Target, a soluble P-type ATPase from Negativicutes (possibly one domain of it): MISVQLPNGRQYEFRHVVFDYDGTLAEEGRMSDEARQLLAELAAKTHVAVITADTFGLAHQELAAVPEVELIILAAGQDGTEKARCIQEWGAEHTVVVGNGVNDQPMFFIAGLKICVLGPEGASTGVLAAANIVVRSPADAIRLLLNSKRLIAILRT

Starting binder, a nanobody numbered sequentially along its chain: QVQLVESGGGLVQTGGSLRLSCAASGRTSSTYSMGWFRQAPGKEREFVSSIYVDGDSTFYANSVKGRFTISRDNAKNTVYLQMNSLKAEDTAVYYCAAIESLIAYSSRSKFYDYWGQGTQVTVSS

A model of the two together, with the target as the first chain:
Amino acid sequence: MISVQLPNGRQYEFRHVVFDYDGTLAEEGRMSDEARQLLAELAAKTHVAVITADTFGLAHQELAAVPEVELIILAAGQDGTEKARCIQEWGAEHTVVVGNGVNDQPMFFIAGLKICVLGPEGASTGVLAAANIVVRSPADAIRLLLNSKRLIAILRT
Amino acid sequence: QVQLVESGGGLVQTGGSLRLSCAASGRTSSTYSMGWFRQAPGKEREFVSSIYVDGDSTFYANSVKGRFTISRDNAKNTVYLQMNSLKAEDTAVYYCAAIESLIAYSSRSKFYDYWGQGTQVTVSS
Repeated sequence: MISVQLPNGRQYEFRHVVFDYDGTLAEEGRMSDEARQLLAELAAKTHVAVITADTFGLAHQELAAVPEVELIILAAGQDGTEKARCIQEWGAEHTVVVGNGVNDQPMFFIAGLKICVLGPEGASTGVLAAANIVVRSPADAIRLLLNSKRLIAILRT
Repeated sequence: QVQLVESGGGLVQTGGSLRLSCAASGRTSSTYSMGWFRQAPGKEREFVSSIYVDGDSTFYANSVKGRFTISRDNAKNTVYLQMNSLKAEDTAVYYCAAIESLIAYSSRSKFYDYWGQGTQVTVSS
């Protein structure tokens, strides 16, 4: 579980972190070793899932060394409503979502904390507008979630 | 409704092979992913392998990769698991399962809507 207490008294408790894969954790379907290691560190602290359309077909292979992470691959042609349904069942208010694409927008609208990765593959304007936090890389997103001081600094009023 | 019936289980020596079959009947046009789980005595049910309706998108647990091969015959609504180089730790009840929803892959049993009764595989030394 990830717990954050803001100076103004607002408190967050997150039990789930959900990542999109392509354009978020990966560039052209591949993850860096750094991101993979940070993802494993995060999965030791809380439930971590990757829910993806798997555009390049590499997600299963690239996450094989991180079995702690739950991988869900969506059928072709999905519009992201299945991502939102998954986090609703887990408790959307206790879920952090990390994404970049149009099919992440449904889960961004309902999640407790929304992190947009504005990386080399870009991000949809809808995700960017809905985000609480924007980062340049998946490693930066994971480091925020591992380091409460950074997270407090961004979210404080 | 979809009914799944497994066959092909049995007793085999270490290093041997078995081929499991899972025949689907009923509303089979709504089963997009089909696969296999197994449960050894005193252990939790675990993912073995799955195949998407395209017949080509296949997924394997690390413990069986390279030894087991999943295939699908959509004309017969049947999924096969070819199990080679069997080991004692492969001893379990093998369950066929299917996903009705639009998920192509999950290793979590909760995403599988239909289940067979299971077929016993016993690997002896």

The site centred on a target strand, Glu70 to Leu74, with nearby loops and helices. In the binder's CDR3, Ala104 and Tyr105 formed backbone hydrogen bonds with target Ile73, and Leu102 did so with Ala75. Binder Ile103 and Phe111 rested on target Ile72, Phe59 and Tyr105 lay against His60 and Ile73, and Arg108 formed a salt bridge with Glu70. All structures and binding outcomes here were computed, and none was measured.

## Candidate 1

Alanine in place of CDR3 Leu102 was predicted to bind better than the starting design. The residue kept its backbone bond to target Ala75 and its contact with Gln78, and now also touched Glu82. Binder Tyr52 gained a hydrogen bond to the backbone of target Ala76. The smaller side chain probably let the loop settle closer. This became the working design.

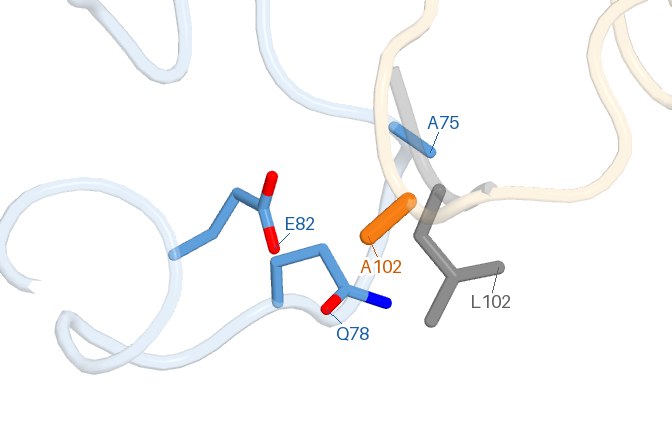
Alanine in place of Leu102 near target Ala75, Gln78 and Glu82, with the old side chain gray, the new one orange and target residues blue. The close-ups each come from a single predicted structure, whose polar contacts are dashed; the text goes by what most predictions agree on, which may be fewer bonds.

## Candidate 2

Given asparagine in place of Tyr52 and threonine in place of Ser106, the candidate was expected to roughly equal the working design. In CDR2, Asn52 lost the tyrosine's contacts with target Ala75 and Ala76. In CDR3, Thr106 only grazed the strand, much as serine had. Binder Arg108 gained a hydrogen bond to target His47, and Phe111 reached Trp90, perhaps offsetting the losses. Neither mutation was kept.

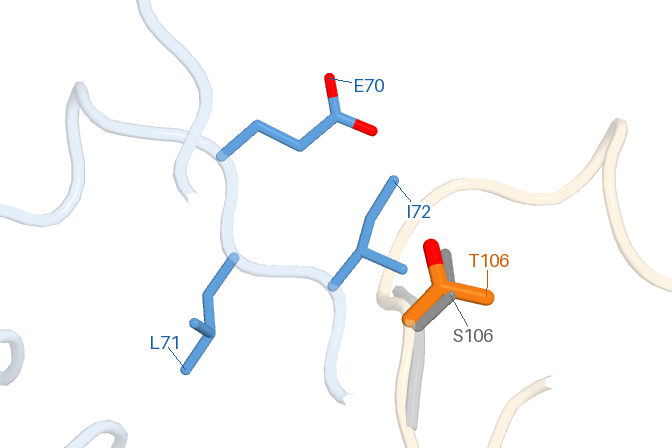
Threonine in place of Ser106, beside target Glu70, Leu71 and Ile72.

## Candidate 3

Arginine in place of CDR2 Ser57 appeared, in the model, to improve binding. Serine had made no lasting contact, whereas the long, positively charged arginine reached target Asp54 and formed a salt bridge. That added charge pair was the likely source of the gain, and Arg57 joined the working design.

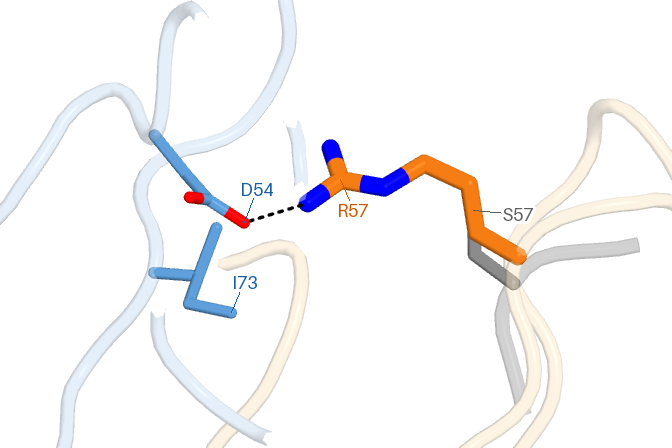
Arginine in place of Ser57, with target Asp54 and Ile73.

## Candidate 4

Tryptophan in place of Arg57 with tyrosine in place of Phe59 yielded a binder predicted to grip less firmly than the working design. Trp57 lay against target Gly57 but had no charge to pair with Asp54. Tyr59 preserved the phenylalanine's contacts with His60 and Ile73. The missing salt bridge was the simpler explanation, though the two CDR2 mutations were not separated. Both were dropped.

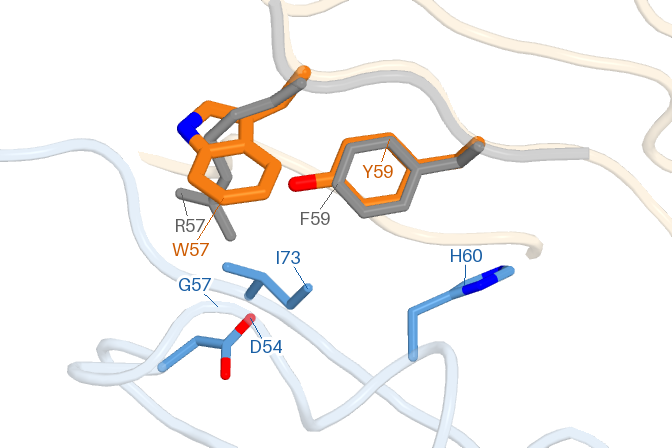
Tryptophan in place of Arg57 and tyrosine in place of Phe59, near target Asp54, Gly57, His60 and Ile73.

## Candidate 5

With threonine in place of Val53 and aspartate in place of Gly55, the modelled hold on the target was firmer than the working design's. Neither CDR2 position touched the target consistently before or after, so contacts did not explain the result. An effect on loop shape was possible. Both mutations were carried forward.

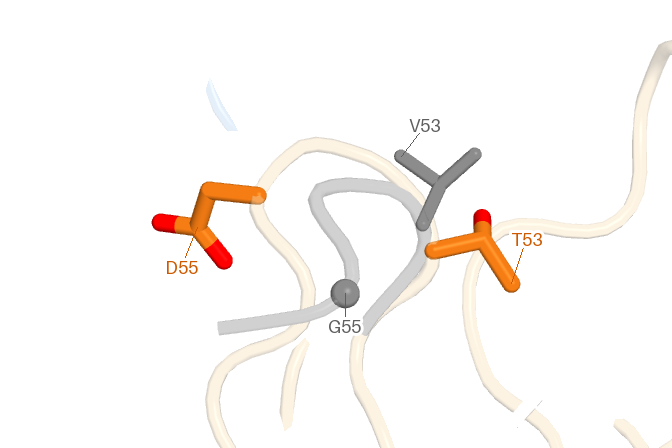
Threonine in place of Val53 and aspartate in place of Gly55, with no target residue close enough to draw.

## Candidate 6

With methionine in place of Ile103 and tyrosine in place of Ala104, predicted affinity fell sharply, and the model could not place the binder reliably. Ile103 had rested on target Ile72, while Ala104 had sat tight against Ile73, bonded backbone to backbone. A large ring may have crowded that pairing, or flexible methionine may have fitted less well than branched isoleucine. The working design stood.

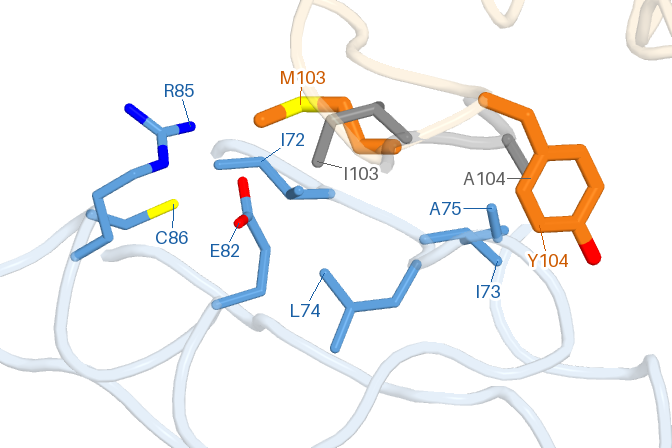
Methionine in place of Ile103 and tyrosine in place of Ala104, near target Ile72 to Ala75, Glu82 and Cys86.

## Candidate 7

Tyrosine in place of Arg57 with threonine in place of Ser106 was predicted to bind far worse. Tyr57 lost the salt bridge to target Asp54 and found no stable substitute. Thr106 again skimmed the strand, and binder Arg108 again bonded to target His47. Since Thr106 had been part of a neutral pair in candidate 2, suspicion fell mainly on position 57. Neither mutation was retained.

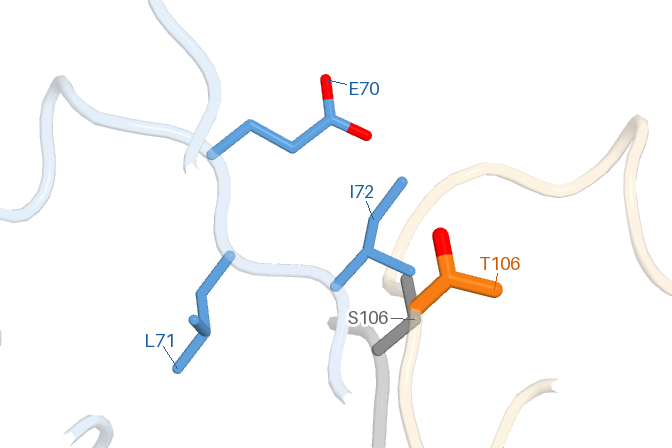
Threonine in place of Ser106, alongside target Glu70, Leu71 and Ile72.

## Candidate 8

Given histidine in place of Phe59 and asparagine in place of Arg108, the candidate was expected to fall short of the working design. The smaller, more polar His59 still touched target His60 but left Ile73. In CDR3, neutral Asn108 offered Glu70 a hydrogen bond where there had been a salt bridge. Binder Arg57 also lost its bridge to Asp54. Any of these losses could have mattered, and the pair was discarded.

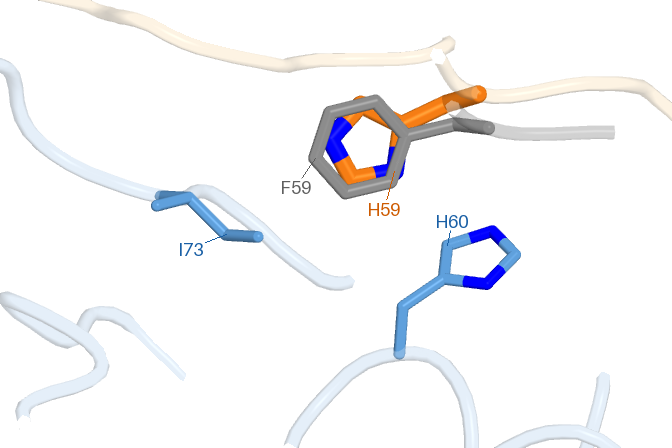
Histidine in place of Phe59, with target His60 and Ile73.

## Candidate 9

Aspartate in place of Ala104 with leucine in place of Phe111 appeared to impair modelled binding severely, leaving no trustworthy arrangement of the complex. Aspartate brought a charge to a position that had packed against hydrophobic target Ile73, where shedding water would probably be costly. Leucine removed the CDR3 ring that had covered Ile72. Their shares could not be told apart, and neither was kept.

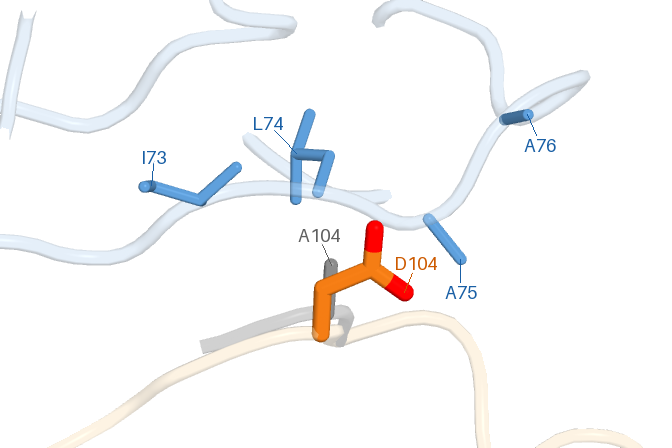
Aspartate in place of Ala104, near target Ile73, Leu74, Ala75 and Ala76.

## Candidate 10

Asparagine in place of Ile103 yielded a binder predicted to grip far less firmly, with no dependable docking position. This lone mutation exchanged the hydrocarbon resting on target Ile72 for a polar amide of similar size. It suggested that the position needed a hydrophobic side chain, and Ile103 stayed.

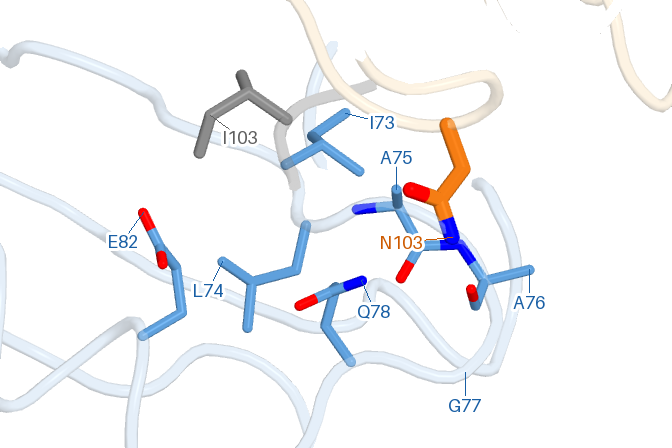
Asparagine in place of Ile103, laid onto the earlier design's pose near target Ile73 to Gln78 and Glu82.

## Candidate 11

With isoleucine in place of Ala104 and phenylalanine in place of Tyr105, the computed hold was much looser than the working design's. Both residues kept their backbone bonds to target Ile73. Phe105 retained the tyrosine's packing, and Ile104 spread onto Leu74 and Ala75. However, binder Tyr52 lost Ala75 and Ala76, and Ile103 came off Ile72. Extra bulk at 104 may have displaced these residues, although a role for the missing hydroxyl at 105 was not excluded. Both mutations were dropped.

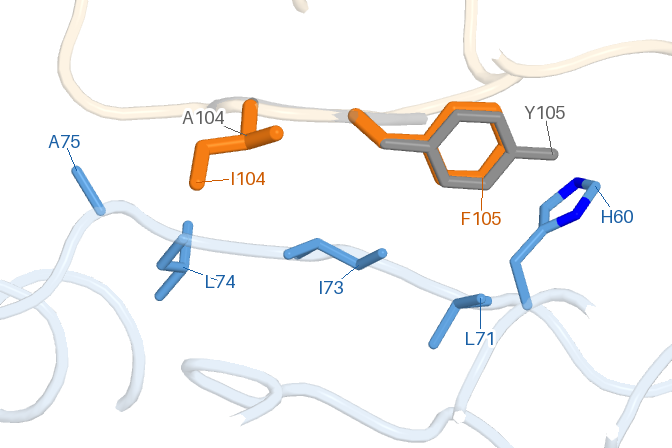
Isoleucine in place of Ala104 and phenylalanine in place of Tyr105, with target His60, Leu71 and Ile73 to Ala75.

## Candidate 12

As a result of alanine in place of Tyr105, much predicted affinity was lost, and the binder's placement became uncertain. The tyrosine had spanned target His60, Leu71 and Ile73. Alanine could in principle make the same backbone bond, but a methyl group could not cover that patch, which implied that the ring's packing mattered. Tyr105 remained.

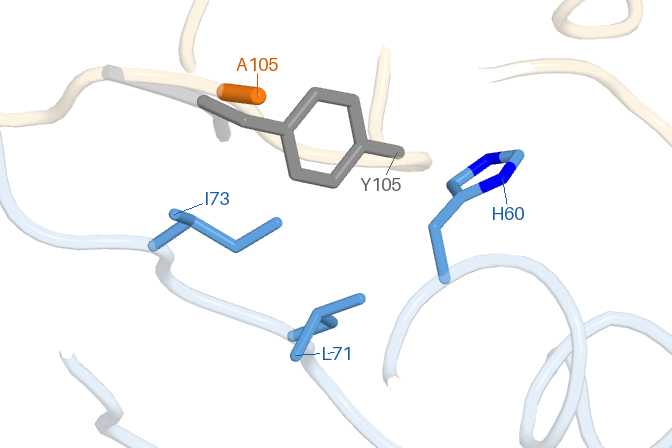
Alanine in place of Tyr105, facing target His60, Leu71 and Ile73.

## Candidate 13

Tyrosine in place of Ile103 with tryptophan in place of Ser106 was predicted to bind far worse, and no convincing complex emerged. Isoleucine had fitted against target Ile72, while serine had only brushed Leu71 and Ile72. Either large ring might have obstructed CDR3's approach to the strand. The working design was unchanged.

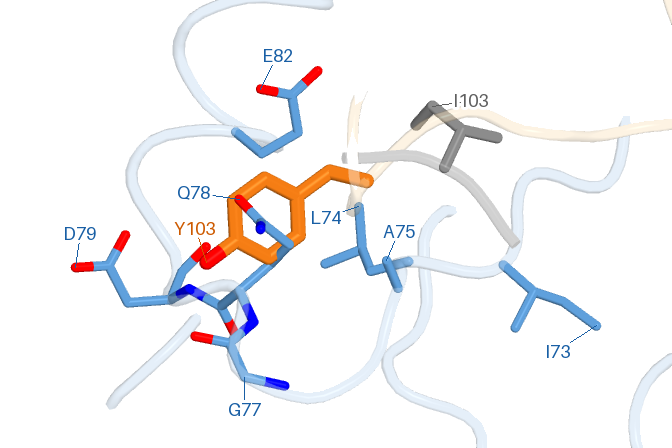
Tyrosine in place of Ile103, laid onto the earlier design's pose near target Ile73 to Ala75, Gln78 and Glu82.

## Candidate 14

Given leucine in place of Ala102 and serine in place of Ala104, the candidate was expected to fall far short of the working design. Leu102 kept the contacts with target Ala75 and Gln78, but reversed the mutation favored in candidate 1. Ser104 kept its backbone pairing and traded packing on Ile73 for hydrogen bonds to the backbone of Ile73 and Leu74. Those bonds did not rescue the pair, perhaps because a polar group suited this spot poorly. Neither mutation was kept.

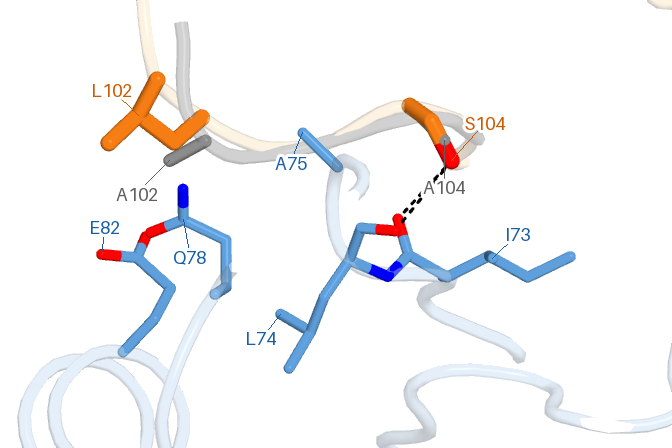
Leucine in place of Ala102 and serine in place of Ala104, near target Ile73 to Ala75, Gln78 and Glu82.

## Candidate 15

Lysine in place of Phe111 appeared to leave predicted binding about the same. Its hydrocarbon stem still lay on target Ile72, and its charged tip paired with Glu89. Binder Ser107 gained packing and hydrogen bonds with target Leu71, while Tyr52 and framework Asn62 lost their bonds to Ala76 and Ala64, respectively. Gains and losses seemed to cancel, and Phe111 stayed.

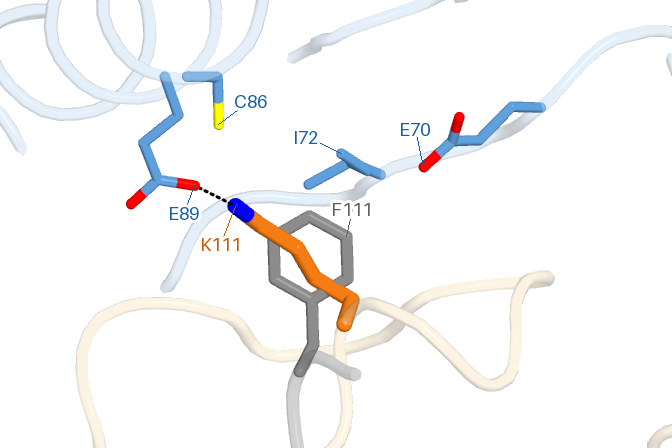
Lysine in place of Phe111, with target Glu70, Ile72, Cys86 and Glu89.

## Candidate 16

Proline in place of both Thr58 and Ala102 yielded a binder predicted to grip more firmly than the working design. In CDR2, position 58 made no persistent contact in either form, but neighboring Arg57 gained a hydrogen bond to the backbone of target Gly57. Pro102 kept the backbone bond to Ala75 and touched Gln78 and Glu82, the latter contact having lapsed for Ala102. The prolines may have stiffened their loops in favorable shapes, though neither was tested alone. Both were kept.

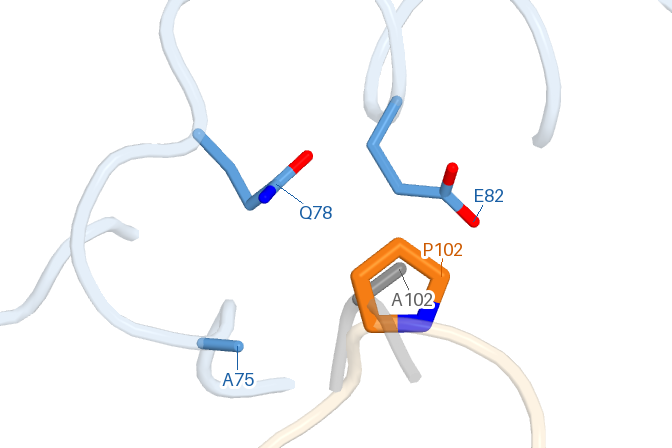
Proline in place of Ala102, beside target Ala75, Gln78 and Glu82.

## The final design

Candidate 16 was the best overall, predicted to bind far better than the start, with a confidently modelled interface. It carried Thr53, Asp55, Arg57, Pro58 and Pro102.

Final sequence: QVQLVESGGGLVQTGGSLRLSCAASGRTSSTYSMGWFRQAPGKEREFVSSIYTDDDRPFYANSVKGRFTISRDNAKNTVYLQMNSLKAEDTAVYYCAAIESPIAYSSRSKFYDYWGQGTQVTVSS

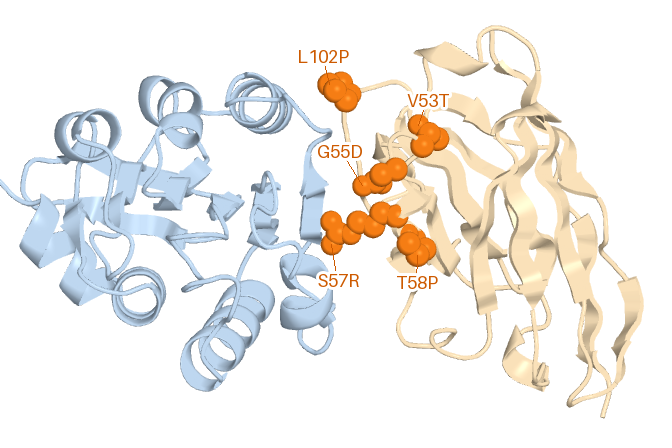
The whole final complex, with the target pale blue, the binder pale orange and side chains that differ from the start as orange spheres.

## What the target wanted

The predictions favored a CDR3 paired by its backbone to target Ile73 and Ala75. Along that stretch, they preferred compact alanine or proline to leucine at binder 102, hydrophobic isoleucine at 103 against Ile72, alanine at 104, and tyrosine at 105 across His60, Leu71 and Ile73. Polar asparagine at 103 and alanine at 105 were each strongly disfavored alone. Every candidate with a larger or more polar residue at 104 also fared badly, though always with a second mutation.

Around this core, the predictions favored arginine at binder 57 to pair with target Asp54, and candidates with aromatic residues there did worse. The best design also retained Phe59 on His60 and Ile73, and Arg108 opposite Glu70, although neither was tested singly. Position 111 accepted phenylalanine or lysine, both covering Ile72. Thr53 with Asp55, and Pro58 with Pro102, were favored as pairs. Added contacts were a poor guide on their own: the predictions argued against extra bulk or polarity where CDR3 lay closest to the strand.